Engineer: The target is a 4-oxalocrotonate tautomerase-like domain-containing protein from Actinomycetes, with this sequence: MPMIQLTLPEGVLDADTRASLRTTLAATLLRWEGAPDNAFFRSLAWCLIDEVDPSAFGSPEDDLPRFRVDVTVPQGALSDRRKAGLIEEVTRDVSAAAELGDADSLRVWVLIHEQPEGTWGAAGNVIRFEELRAVAAASKDKP

The starting design is a 77-residue minibinder: NPDRSEKRNIMRALLLYGQLVKEYPLDSSEAAVNEAKEKIKGLFADAAKTDKGAAKAIDVVDALVNMYLEKIRKAKQ

How does it sit?

Analyst: All structures and effects here come from computer prediction, and none is measured. The binder touches the target with helices 1 and 3. On helix 1, K7, I10 and M11 gather around the target's F40, D3 pairs with R42, and Y17 and K22 hydrogen-bond to E131 and N125. On helix 3, V60, L64 and M67 lie along the target helix running from E130 to S139, while K56, D59 and K71 form salt bridges with the target's D141, K142 and E130.

Engineer: What do E6L and K56P do in the first round?

Analyst: Computed binding goes down, so the starting design remains the incumbent. On helix 1, L6 removes a negative charge near the target's D141 and rests against N38. On helix 3, however, proline gives up the lysine's salt bridge with D141 and hydrogen bond to the S139 backbone, and only grazes A138. The binder's V60 also leaves V135. Proline suits helices poorly and is the likelier culprit, though the mutations come together.

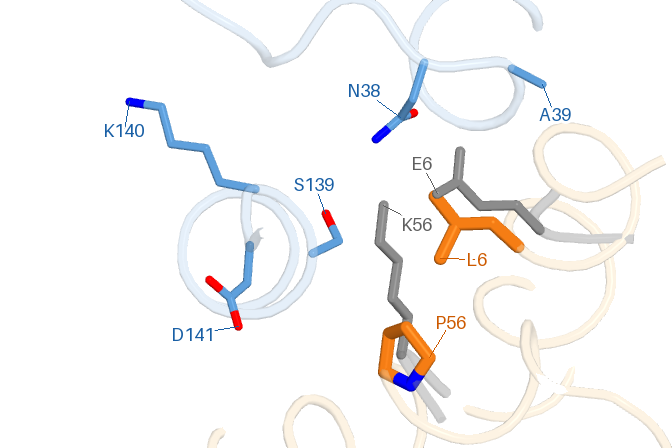
K56P and E6L near the target's N38, A39, S139 and D141, with old side chains in gray, new ones in orange and target residues in blue. These views use one predicted model apiece and draw its polar contacts as dashes; the text follows the consensus of the predictions, so the two can differ.

Engineer: And G18L, on helix 1?

Analyst: Computed binding goes up sharply, and this becomes the incumbent. Glycine hardly reaches the target's N125, whereas leucine packs against both N125 and I127 in that loop. The binder's E6 also gains a hydrogen bond to the A39 backbone. Leucine probably fills empty space beside a hydrophobic residue, and it generally favors a helix more than glycine does.

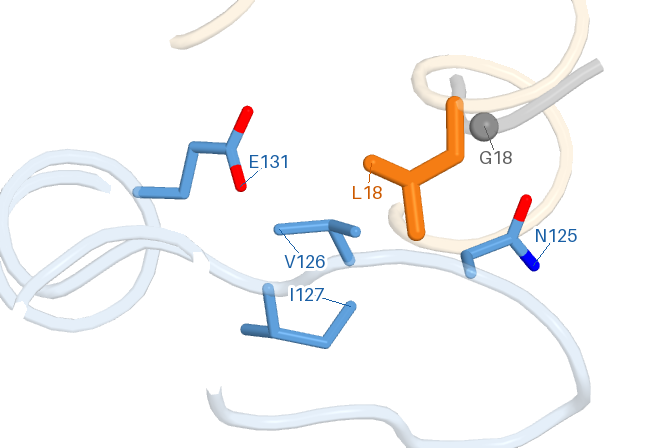
G18L beside the target's N125, V126, I127 and E131.

Engineer: What about D3E together with L18Q?

Analyst: Computed binding is about level, and the incumbent keeps D3 and L18. Glutamine still lies against the target's N125 and I127 and adds a hydrogen bond to E131. E3 retains the salt bridge with R42 but leaves A39, and the binder's E6 loses touch with N38 and A39. Gains and losses may cancel, but position 18 seems to accept a polar side chain that covers the same surface.

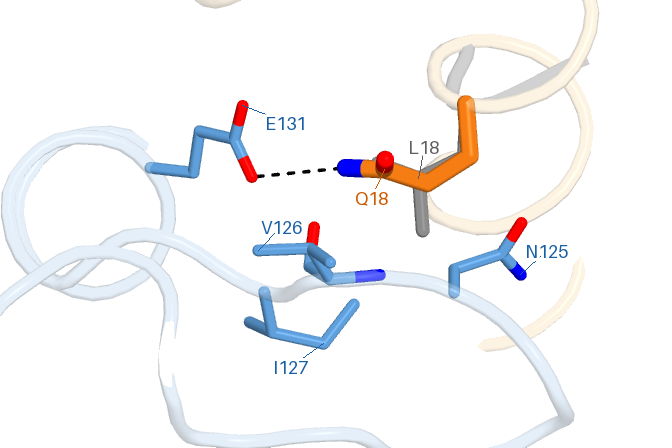
L18Q with the target's N125, V126, I127 and E131.

Engineer: How does E6S fare alone?

Analyst: It sends computed binding down and is dropped. Glutamate packs against the target's N38 and hydrogen-bonds to the A39 backbone, while serine makes no lasting contact. The binder's D3 picks up a bond to that backbone, but K56 loses its bond to S139. Reaching the target apparently matters more here than removing the like charge near D141.

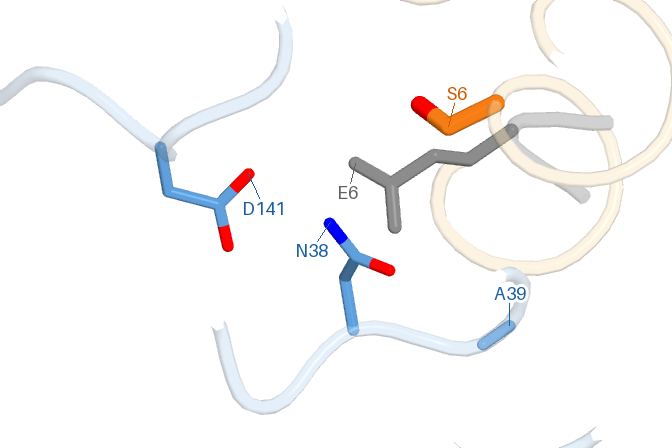
E6S near the target's N38, A39 and D141.

Engineer: The next round reverses a charge on helix 3, with E70K.

Analyst: Computed binding hardly moves, and E70 stays. Neither side chain has a steady contact with the target, which probably explains the indifference.

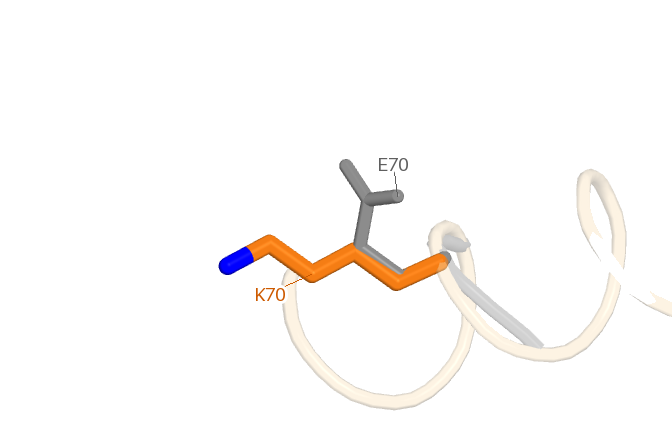
E70K, with no target residue close enough to show.

Engineer: What if K56R and D59E keep the charges but change the side chains?

Analyst: Down goes computed binding, and neither is kept. R56 preserves the salt bridge with the target's D141 and hydrogen-bonds to the backbone of A138 and K140 as well as S139. But E59 loses the aspartate's salt bridge with K142 and only brushes A138, and the binder's E6 comes away from N38 and A39. Those losses may outweigh the added bonds, though neither mutation is seen alone.

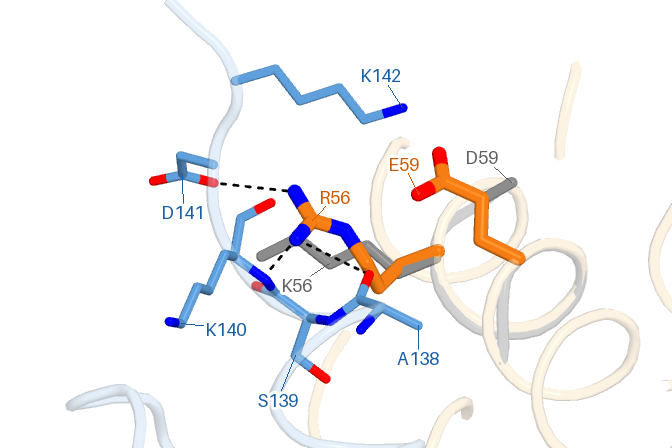
K56R and D59E alongside the target's A138 through K142.

Engineer: And V60Y, also on helix 3?

Analyst: Computed binding goes down steeply, so V60 stays. Valine nestles against V135 and A138 on the target helix. With tyrosine, the prediction finds no reliable placement for the binder, so there are no new contacts to interpret. A large ring plausibly cannot fit where the helices meet.

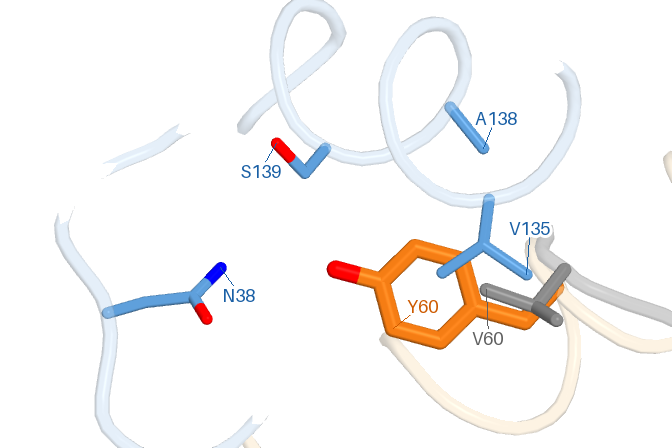
V60Y among the target's N38, V135, A138 and S139.

Engineer: What comes of R4E with K7R, both on helix 1?

Analyst: Computed binding goes up, and both join L18 in the new incumbent. Position 4 makes no steady target contact before or after, and R7 lies against the target's A39, F40 and S43 just as lysine does. The contacts therefore don't explain the gain. Arginine's flat end group might suit that surface, or E4 might stabilize the start of the helix, but neither can take the credit alone.

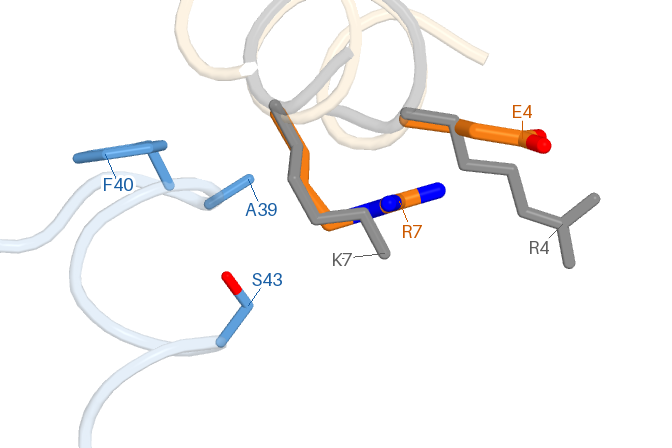
K7R and R4E, shown with the target's A39, F40 and S43.

Engineer: How about K22H and K71R?

Analyst: With these, computed binding goes down, and both lysines are retained. On helix 1, H22 loses the hydrogen bond to the target's N125, perhaps for lack of reach. On helix 3, R71 loses the salt bridge with E130 and sits near the like-charged R128. The binder's Y17 regains a hydrogen bond to E131, which does not make up the difference. Either mutation could be responsible.

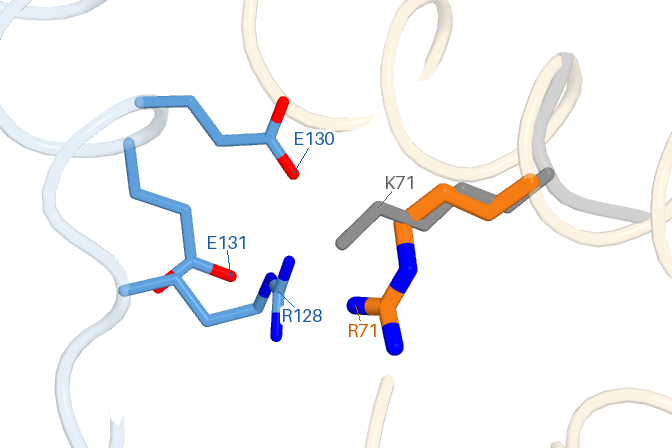
K71R near the target's R128, E130 and E131.

Engineer: Then D3P with M67F?

Analyst: Computed binding goes down a long way, leaving the incumbent in place. Proline cannot pair with the target's R42 and scarcely meets A39, where aspartate packs. On helix 3, phenylalanine keeps methionine's contact with E130 but not with E131, although the binder's Y17 again bonds to E131. The missing salt bridge and a rigid ring's poorer fit could both contribute.

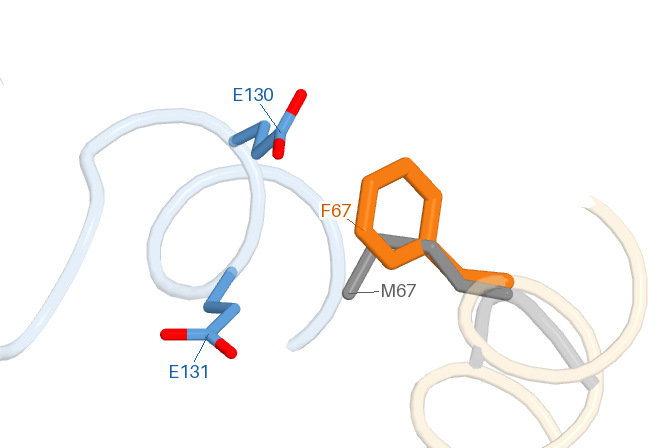
M67F beside the target's E130 and E131.

Engineer: What happens with E6D and the reversion R7K?

Analyst: The pair takes computed binding down, so E6 and R7 carry on. The shorter D6 loses the target's N38 and A39 yet stays near the negative D141, keeping the drawback without the contacts. K7 holds A39 and F40 but loses S43. Elsewhere on the binder, I10 reaches S139 and Y17 bonds to E131, while K56 loses its bond to S139. This fits a need for length at position 6, but the reversion may share the blame.

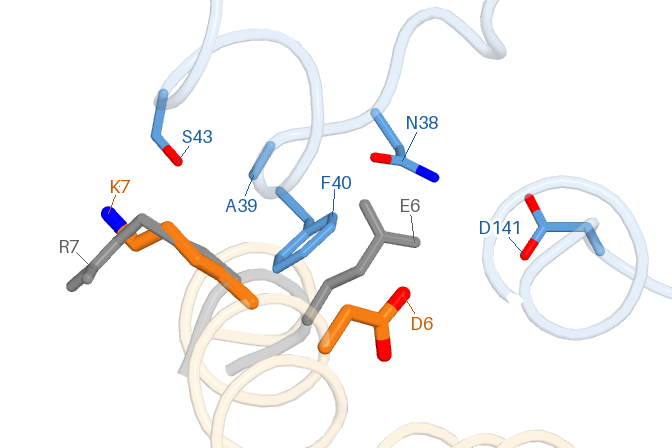
R7K and E6D with the target's N38, A39, F40, S43 and D141.

Engineer: And an aromatic ring there, E6F?

Analyst: Computed binding is essentially unchanged, and E6 remains. Phenylalanine packs against the target's N38 and F40 and removes the like charge near D141. It gives up the hydrogen bond to A39, and the binder's K56 loses its bond to S139. Packing seems to substitute for polar contact. Together with the serine and aspartate results, that suggests reach counts for more than charge here.

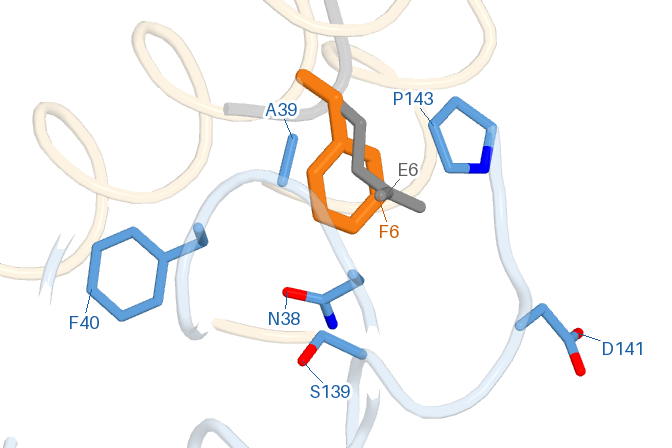
E6F near the target's N38, A39, F40, S139 and D141.

Engineer: What does a round with I10M and K56D give?

Analyst: Computed binding goes down, and both are discarded. M10 sits against the target's F40 as isoleucine does. D56 forfeits the lysine's links to S139 and D141 and makes only a glancing contact with K142. The binder's E6 also loses its bond to A39, and V60 leaves A138. I suspect the charge reversal, since aspartate cannot pair with D141, but it isn't isolated.

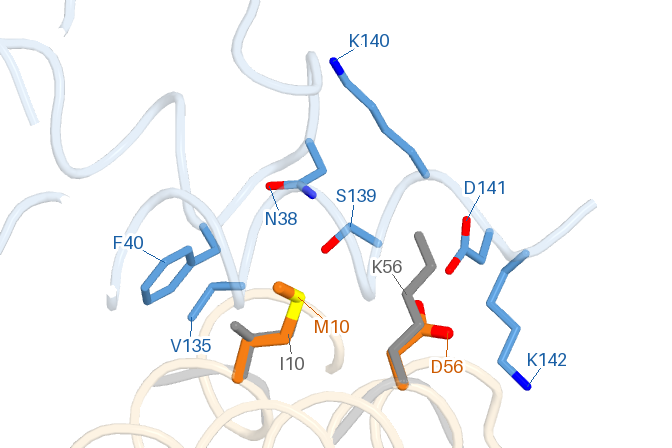
I10M and K56D, with target residues including F40, S139, D141 and K142.

Engineer: How does M67L compare?

Analyst: It leaves computed binding about where it is, and M67 stays. Leucine covers the target's E130 and E131 as methionine does, and the binder's Y17 adds its hydrogen bond to E131. Either aliphatic side chain appears able to rest on the carbon stems of those glutamates.

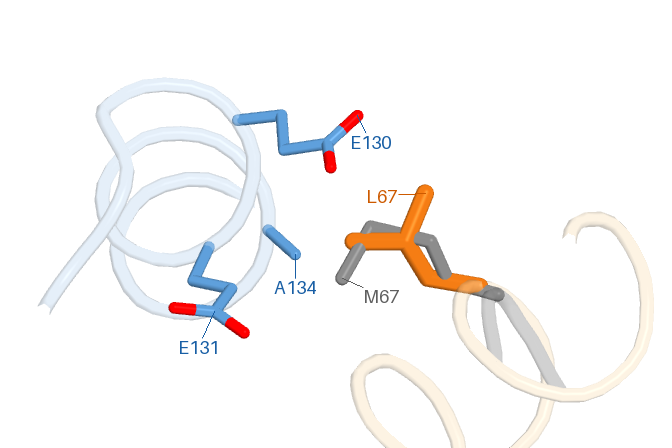
M67L beside the target's E130, E131 and A134.

Engineer: And the binder's I40L, on helix 2?

Analyst: There is no real change in computed binding, so the incumbent stands. Neither residue makes a lasting target contact, and such a conservative swap probably disturbs the fold very little.

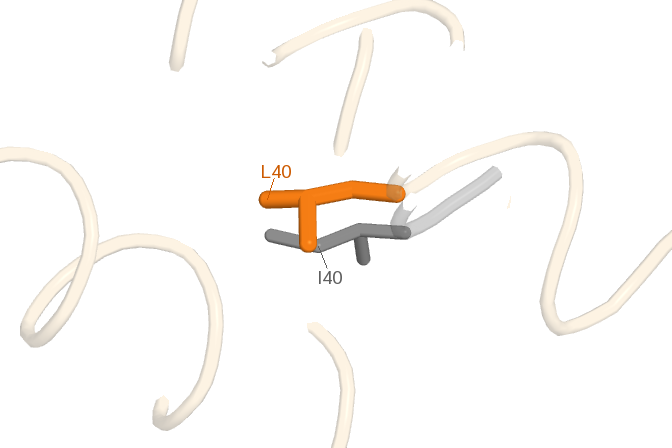
I40L, with no target residue near enough to be drawn.

Engineer: What about L64R, on helix 3?

Analyst: Computed binding goes down drastically, and the mutation is dropped. Leucine packs against the target's E131 and V135, but with arginine the model cannot place the binder with confidence. Although E131 offers an opposite charge, a long charged side chain probably fits badly in this hydrophobic contact.

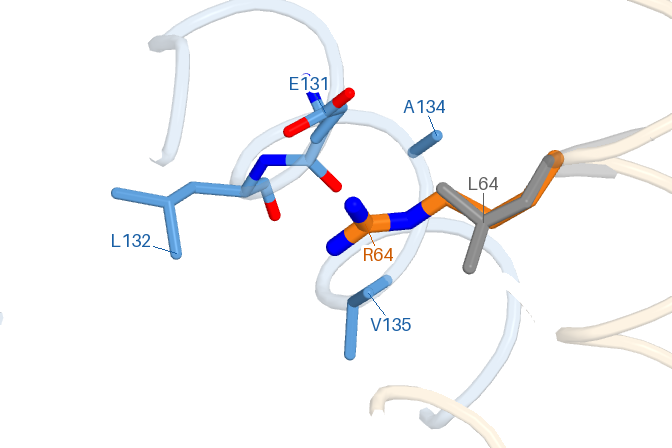
L64R, laid onto the earlier design's pose, with the target's E131, L132, A134 and V135.

Engineer: Which design comes out best overall?

Analyst: The one carrying R4E, K7R and G18L. Its computed binding is far above the start's, and its interface is confidently predicted. Its sequence is: NPDESERRNIMRALLLYLQLVKEYPLDSSEAAVNEAKEKIKGLFADAAKTDKGAAKAIDVVDALVNMYLEKIRKAKQ

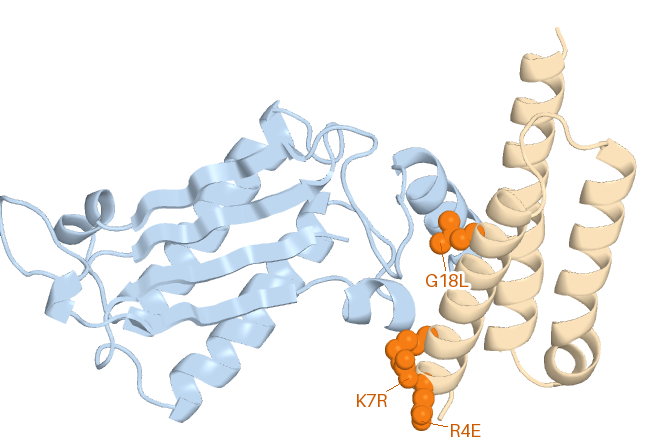
The whole final complex, with the target in pale blue, the binder in pale orange and the side chains that differ from the start as orange spheres.

Engineer: So what does this target want from a binder?

Analyst: The predictions favor two helices with well-fitted side chains. On helix 1, the clearest gain comes from filling position 18 against the target's N125 and I127, with leucine or perhaps glutamine. The binder's R7, I10 and M11 cover F40, with R7 favored in combination with E4. Position 6 does best with enough reach to meet N38, as glutamate or phenylalanine has. On helix 3, the predictions favor compact valine at 60, leucine at 64, and methionine or leucine at 67.

Around that packing, they favor keeping the binder's D3, K22, K56, D59 and K71 paired with the target's R42, N125, D141, K142 and E130, respectively, although the evidence comes from paired mutations. They argue against a bulky ring at 60, arginine at 64, short side chains at 6, and probably proline in place of a salt bridge. An extra hydrogen bond or a conserved charge is no guarantee of better computed binding.